Mutations in a nanobody designed against DNA ligase

The target is DNA ligase (ATP) from Nonomuraea, with the sequence: MKNLTAREIVVGGWKPGKGRRSGGIGSLVMGVFTPDGLTYVGHVGTGFTDADLEELHDLLGPLEVGHSPFTHPVPWRNRWVRPDLVGEVAYTMWTDERRLRHPVWRRLRPDKLPAEVTL

The starting nanobody, numbered sequentially rather than by an antibody scheme, is: QVQLQESGGGLVQAGGSLRLSCAGSGRFSSVLAMAWFRQAPGKEREFVSSIFWKGPSTVYRDSVKGRFTIARDNAANAVYLQMNSLKPEDTAVYYCAARLRGDSPYYWGQGTQVTVSS

Structure prediction before any mutation:
């Protein structure tokens, strides 16, 4: 079994769920800050409790913006938010494409500033 | 544009309790998170606890976890810190802080002194 590593990420967007979860959060778009700006590092779509999803819904609504906060294009159609929220995820490793592999949502981090979240 | 004023500090014996309050005014509609920090003489200001203004998620410094509880009252624009089982090492000026959406720096209150005698 591989050990999981935890790290902070910035939430830059979300992707709607499918089926029964349509209209709600299916996954969050994760970033970290680099010298180039907010860098996409993957989507996280697992590890959320119902309470997590309810809280995220309430926090993300007021943050919604019409444009991506990421420096480079991000795959799929996403809803974008100001990059004000920091969360913590567990993951197995970084991929060669600079993505977090097998990310699992852990918690929100109201104690962390987005600018502190770097590689 | 928020203003924060702490109250409820004082002198308490070790093992005792205090409840700090932070009264807010100004543009609280923009507040994302509220926090408590503390600073002992000659030390850097350190994080104690935080809570999102529109959600239940909280974080605590390890040394206070289980002893301190952060709470908020959105209708009153207030945040509280219930401090139980106080220790002399909790002695510090306690600051209320707010982080607004789209803004990196905290807005700070003036601080309230907590002194825990042995």
């Amino acid at each position: 079994m591989k050990n999981l590593t935890a790290r902070e990420i910035v939430v830059g967007g979300w992707k709607p769920g499918k089926g029964r979860r349509s209209g709600g959060i299916g996954s969050l778009v994760m970033g970290v800050f680099t010298p180039d700006g907010l860098t996409y590092v993957g989507h996280v779509g697992t590890g959320f409790t119902d309470a997590d999803l309810e809280e995220l819904h309430d926090l993300l609504g007021p943050l919604e913006v019409g444009h991506s906060p990421f420096t480079h294009p991000v795959p799929w159609r996403n809803r974008w938010v100001r990059p004000d929220l920091v969360g913590e995820v567990a993951y197995t490793m970084w991929t060669d494409e600079r993505r977090l592999r097998h990310p699992v949502w852990r918690r929100l981090r109201p104690d962390k500033l987005p600018a502190e979240v770097t590689l | 544009q928020v203003q924060l004023q702490e109250s409820g500090g004082g002198l308490v014996q070790a093992g005792g309790s205090l409840r700090l309050s932070c009264a807010g005014s100004g543009r609280f509609s923009s507040v994302l998170a509220m926090a408590w920090f503390r600073q002992a003489p000659g030390k850097e200001r350190e994080f104690v606890s935080s809570i999102f203004w529109k959600g239940p998620s909280t974080v605590y410094r390890d040394s206070v976890k289980g002893r301190f509880t952060i709470a908020r009252d959105n209708a009153a624009n207030a945040v509280y810190l219930q401090m139980n089982s106080l220790k002399p090492e909790d002695t510090a000026v306690y600051y209320c802080a707010a982080r607004l959406r789209g803004d990196s720096p905290y807005y700070w209150g003036q601080g309230t002194q907590v002194t825990v005698s042995s």

All structures and binding effects described here are computational predictions, not experimental measurements.

The first step, Ser57→Thr in the binder's CDR2, is predicted to be a neutral change. Serine hydrogen-bonds to Glu55, in a target helix, through both its backbone and its side chain. Threonine keeps these bonds and, with its extra methyl group, also reaches target Leu108 and Pro110. The added contact brings no evident benefit, and the starting design remains the running best.

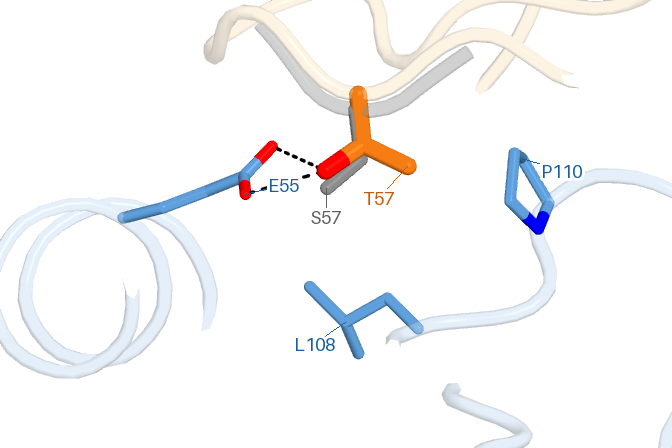
Ser57→Thr beside target Glu55, Leu108 and Pro110, with the old side chain in gray, the new one in orange and target residues in blue. Dashes in these pictures mark polar contacts in a single prediction; a bond that most other predictions lack is treated as absent in the text.

In step 2, Arg99→Tyr in CDR3 presumably makes the binder far inferior to the running best. Arginine donates a hydrogen bond to the backbone of target Asp84 and lies against target Leu113. The tyrosine variant cannot be placed reliably on the target, so its contacts are unknown, but a rigid ring may be unable to reproduce the reach and bonding of arginine.

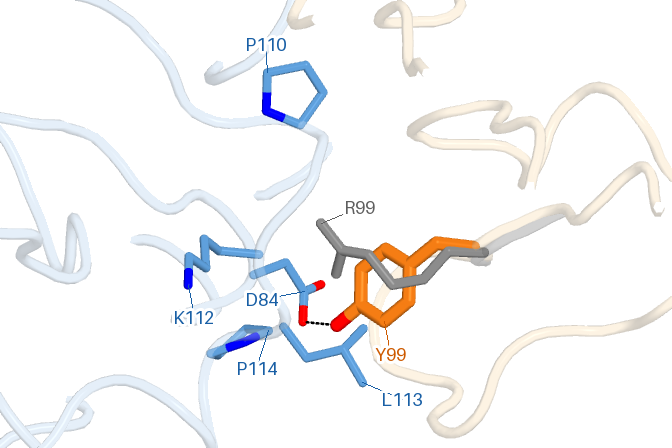
Arg99→Tyr with target Asp84, Pro110, Lys112, Leu113 and Pro114.

Relative to the running best, Gly102→Ser in CDR3 (step 3) is predicted to bind worse. Glycine bonds to target Asp84 through its backbone, whereas serine uses its side chain and rests against target Asp84 and Pro114. The interface also shifts elsewhere: binder Leu32 leaves target Asp84 and Leu85, binder Ser50 moves its hydrogen bond from the backbone of target Asp111 to that of Pro110, and binder Arg101 approaches the like-charged target Arg82. Making room for the serine seems to cost more than it returns.

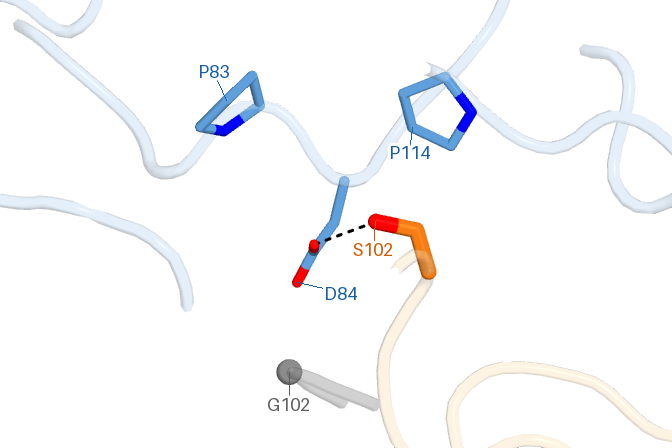
Gly102→Ser with target Pro83, Asp84 and Pro114, the old binder superposed on the new pose.

Step 4, Gly55→Asp in CDR2, is modelled as a strongly affinity-reducing change. The glycine only grazes target Glu55, and the variant has no dependable binding geometry. A plausible cause is repulsion between the new carboxylate and the acidic target helix bearing Glu55 and Asp58, although the loop may also need the flexibility of glycine.

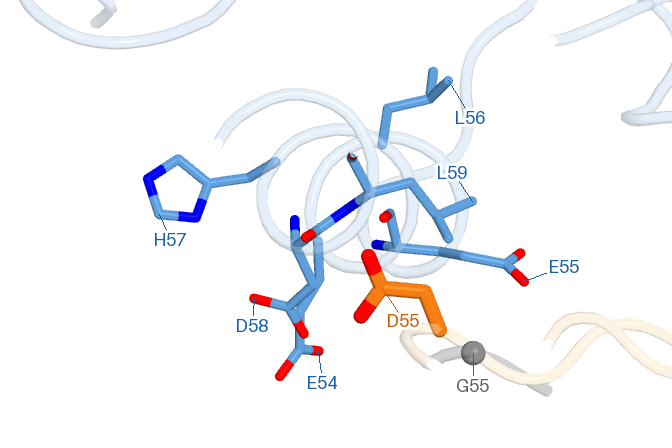
Gly55→Asp with target residues Glu54 to Leu59, the variant superposed on the earlier design's pose.

Of the running best and the Ser104→Thr variant (step 5), neither is predicted to be the better binder. This CDR3 serine makes only glancing contact with target Leu113, and threonine makes no lasting contact at all. Binder Val59 comes to touch target Arg109, without apparent effect.

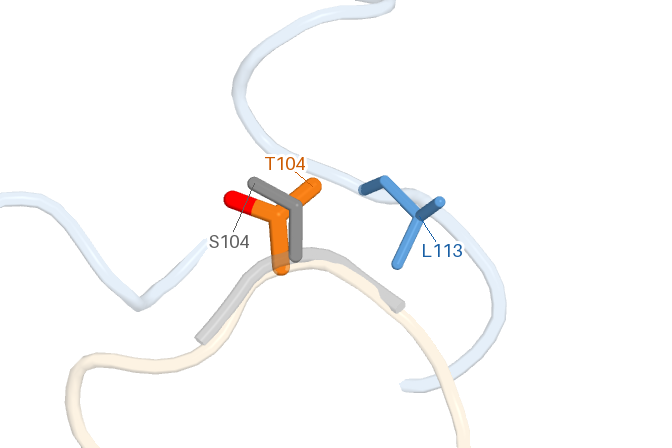
Ser104→Thr with target Leu113.

For step 6, Ser104→Tyr, the prediction is a neutral change. Tyrosine is long enough to hydrogen-bond to the backbone of target Pro83 and lean on target Pro114, which serine does not do. At the rim of the interface, such gains may merely offset the cost of ordering and desolvating a large side chain.

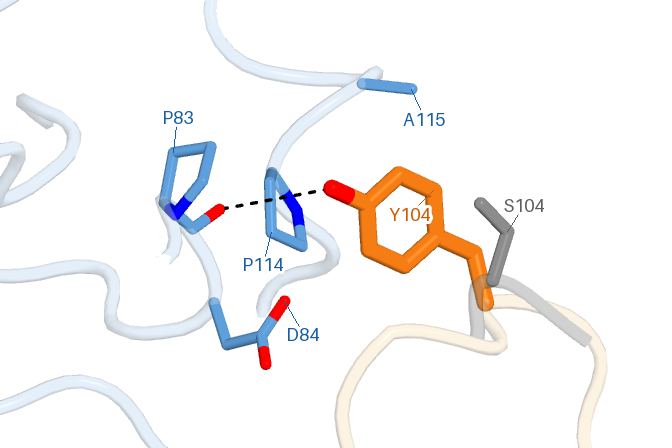
Ser104→Tyr with target Pro83, Asp84, Pro114 and Ala115.

In step 7, Arg101→Ile in CDR3 is expected to make the binder superior to the running best. Arginine lies across Pro62 and Leu63, in a helical part of the target, while isoleucine touches only Leu63. A compact hydrophobic side chain probably suits this nonpolar spot better, and removing a positive charge from the neighbourhood of target Arg82 may also help. The mutation is carried forward into the new running best.

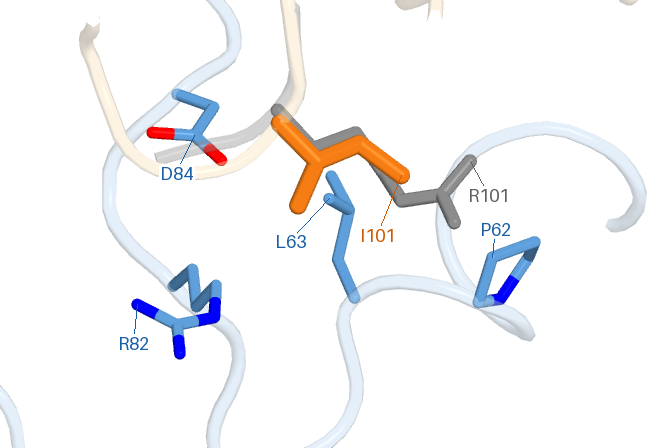
Arg101→Ile with target Pro62, Leu63, Arg82 and Asp84.

Step 8 repeats Ser57→Thr, now alongside binder Ile101, and the variant is predicted to bind about as well as the running best. Threonine again preserves the hydrogen bonds to target Glu55 and adds contact with target Pro110. Either small hydroxyl-bearing residue appears to serve, and serine is retained.

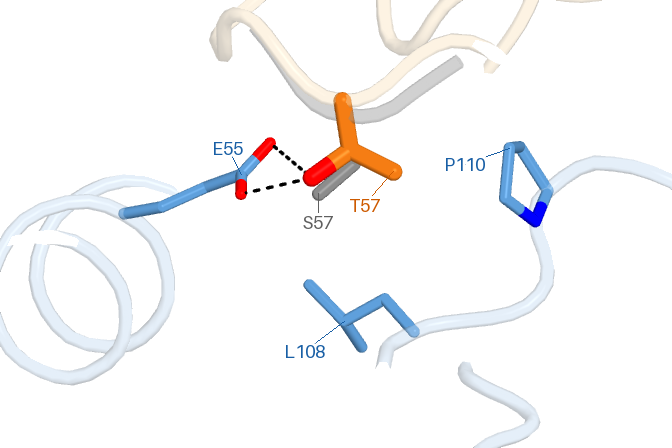
Ser57→Thr with target Glu55, Leu108 and Pro110.

Step 9, Phe52→Tyr in CDR2, is computed to be an affinity-reducing change. Phenylalanine sits in a hydrophobic patch formed by target Leu59, Leu85, Leu108 and Pro110, where helix, strand and loops meet. Tyrosine keeps these contacts, touches target Arg109 and hydrogen-bonds to the backbone of target Val86. The contacts alone do not explain the loss, though burying a hydroxyl among leucines may cost more than the new bond repays.

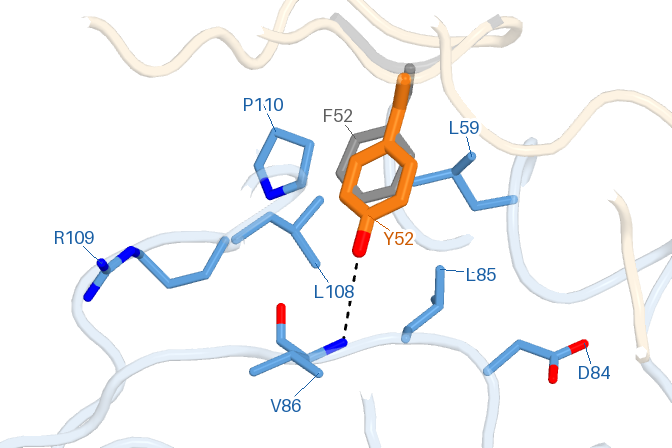
Phe52→Tyr with target Leu59, Leu85, Val86, Leu108, Arg109 and Pro110.

Between the running best and the Arg99→Leu variant (step 10), the better predicted binder is the running best, by a wide margin. Leucine maintains the contact with target Leu113 but cannot hydrogen-bond to the backbone of target Asp84. Together with the tyrosine result, this suggests that nonpolar bulk is not enough here and that the charged, hydrogen-bonding tip of arginine is important.

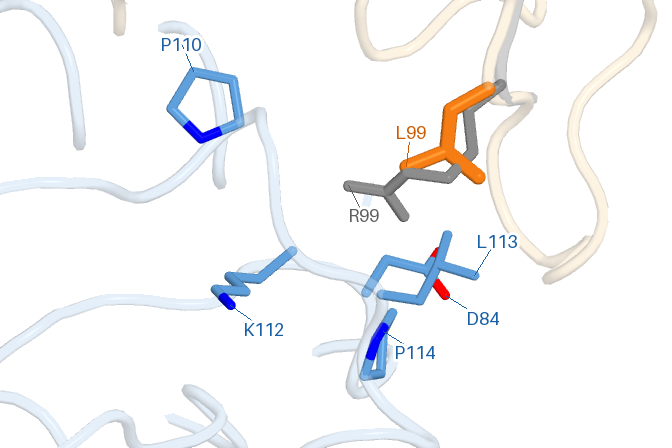
Arg99→Leu with target Asp84, Pro110, Lys112, Leu113 and Pro114.

Step 11, Ser50→Gly in CDR2, is a predicted setback. Serine fits against target Pro110 and hydrogen-bonds to the backbone of Asp111 in the same target loop. Glycine loses the bond and nearly all of the proline contact. Either loss, or a looser binder backbone, could be responsible, and this step does not separate them.

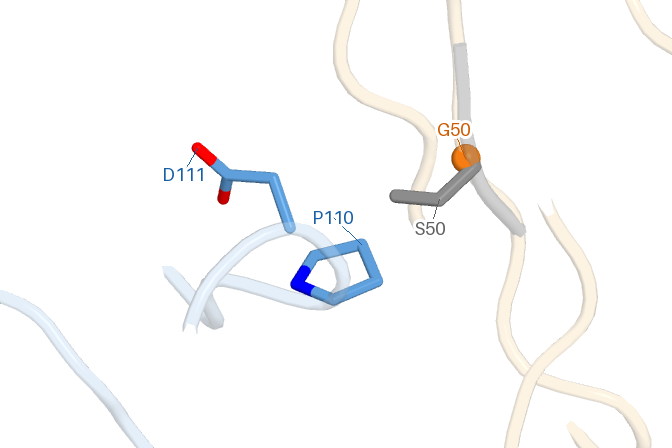
Ser50→Gly with target Pro110 and Asp111.

In step 12, Asp103→Arg in CDR3 is expected to leave the binder on par with the running best. Neither side chain engages the target consistently, which probably explains why even a charge reversal is tolerated. Aspartate stays.

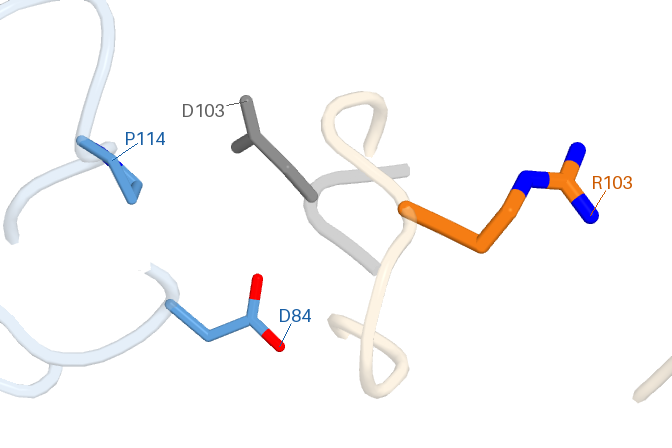
Asp103→Arg with target Asp84 and Pro114.

Relative to the running best, Phe52→Trp (step 13) is predicted to bind far worse. Tryptophan meets the same target residues as phenylalanine, namely Leu59, Leu85, Leu108 and Pro110, so no lost contact accounts for the result. The larger indole ring may fit the patch only with strain.

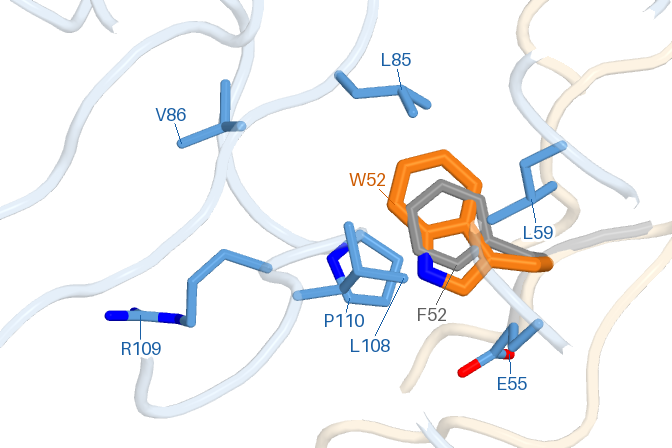
Phe52→Trp with target Glu55, Leu59, Leu85, Leu108 and Pro110.

Step 14, Phe52→Ser, is modelled as a sharply affinity-reducing change, and no trustworthy arrangement of the complex emerges. A small polar side chain would presumably leave uncovered the target leucines that the phenyl ring buries.

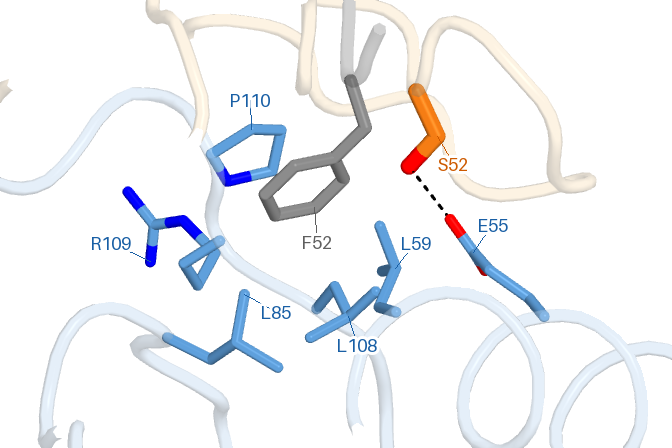
Phe52→Ser with target Glu55, Leu59, Leu85, Leu108 and Pro110.

Of the running best and the Phe52→Leu variant (step 15), the running best is predicted to bind better. Leucine still contacts target Leu108 and Pro110 but no longer reaches Leu59 or Leu85, and a new contact between binder Ser57 and target Leu108 does not compensate. The loss is milder than with serine, consistent with a side chain that has suitable chemistry but covers only part of the patch.

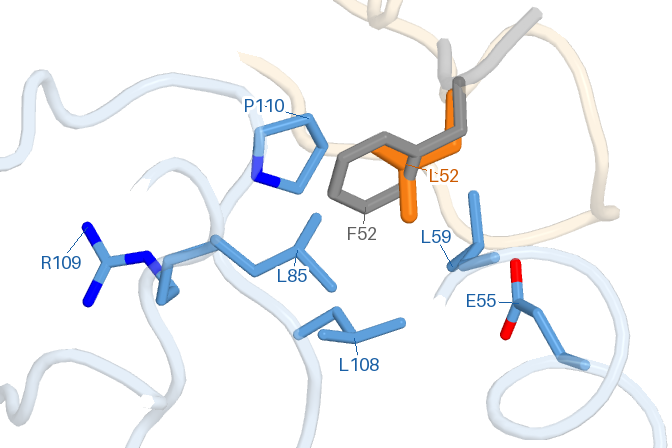
Phe52→Leu with target Glu55, Leu59, Leu85, Leu108 and Pro110.

For step 16, Gly102→Arg, the prediction is a setback. The backbone hydrogen bond to target Asp84 disappears, and the new positive charge lies close to target Arg82. Repulsion may contribute, but serine also gives up the backbone bond and also does worse, suggesting that a side chain here disturbs the close approach that glycine allows.

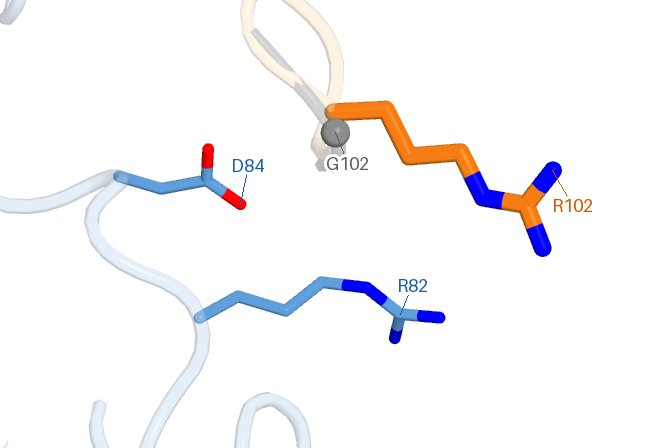
Gly102→Arg with target Arg82 and Asp84.

In step 17, Ala33→Val in CDR1 is expected to make the binder superior to the running best. Alanine scarcely reaches target Pro110, whereas valine rests against its ring. The added methyl groups probably fill a small gap beside a residue already contacted by binder Ser50, Phe52 and Val59. Val33 joins Ile101 in the running best.

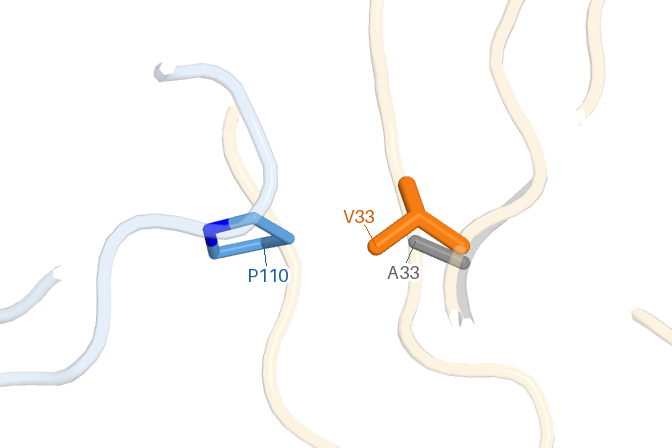
Ala33→Val with target Pro110.

Relative to this running best, Phe52→Glu (step 18) is predicted to bind far worse. The variant cannot be positioned on the target with any certainty. A carboxylate is costly to bury among leucines, and it may also be repelled by target Glu55 nearby.

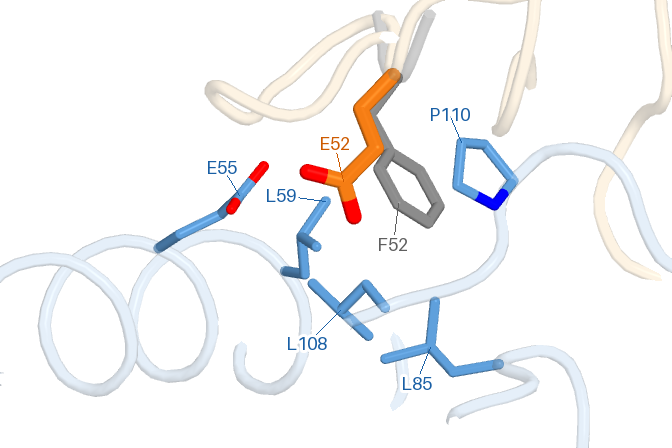
Phe52→Glu with target Glu55, Leu59, Leu85, Leu108 and Pro110, the variant superposed on the earlier design's pose.

Step 19, Ser50→Ala, is computed to be an affinity-neutral change. Alanine loses the hydrogen bond to target Asp111 but, unlike glycine, stays against target Pro110. This suggests that the proline contact matters more than the bond, with the caveat that glycine was tried before binder Val33 was present. Serine is retained.

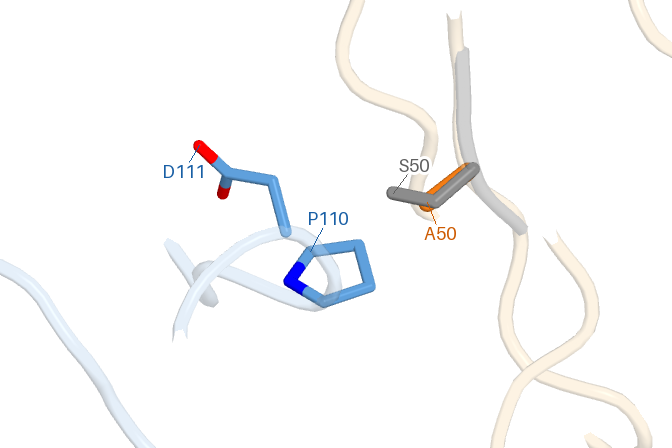
Ser50→Ala with target Pro110 and Asp111.

The best design overall carries Ala33→Val and Arg101→Ile. It is predicted to bind far better than the starting nanobody, and its interface is modelled with confidence.

Its sequence is: QVQLQESGGGLVQAGGSLRLSCAGSGRFSSVLVMAWFRQAPGKEREFVSSIFWKGPSTVYRDSVKGRFTIARDNAANAVYLQMNSLKPEDTAVYYCAARLIGDSPYYWGQGTQVTVSS

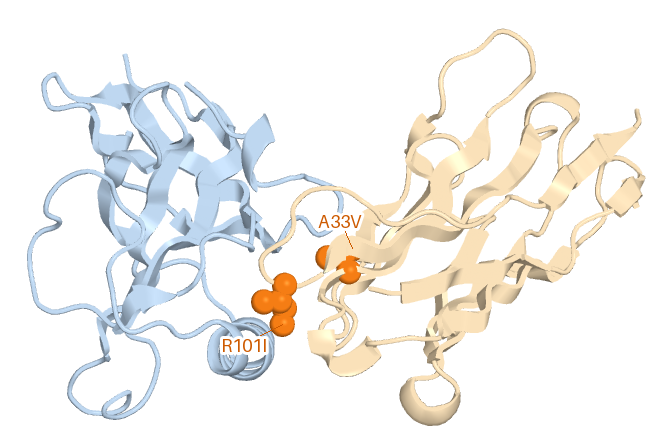
The final complex, with the target in pale blue, the binder in pale orange and the mutated side chains, Val33 and Ile101, as orange spheres.

The predictions favor a binder that covers this target's nonpolar surface with closely sized hydrophobic side chains. Binder position 52 prefers phenylalanine to every replacement tried, spanning target Leu59, Leu85, Leu108 and Pro110. Valine at position 33 and serine or alanine at position 50 fit against target Pro110, and isoleucine at position 101 suits target Leu63. The favored polar anchors are binder Arg99 and the backbone of Gly102, both bonded to target Asp84, with serine or threonine at position 57 bonded to target Glu55. Binder Leu32, Phe47, Pro56, Val59 and Tyr106 also line the interface, but their preferences are untested.

The predictions disfavor a larger, smaller or more polar residue at binder position 52, replacement of Arg99 or Gly102, glycine at position 50, and aspartate at position 55 beside the target's acidic helix. The mutations tried at positions 57, 103 and 104 make little difference, even when they add contacts. On this surface, the predicted gains come from better-matched nonpolar side chains, while additional hydrogen bonds bring none.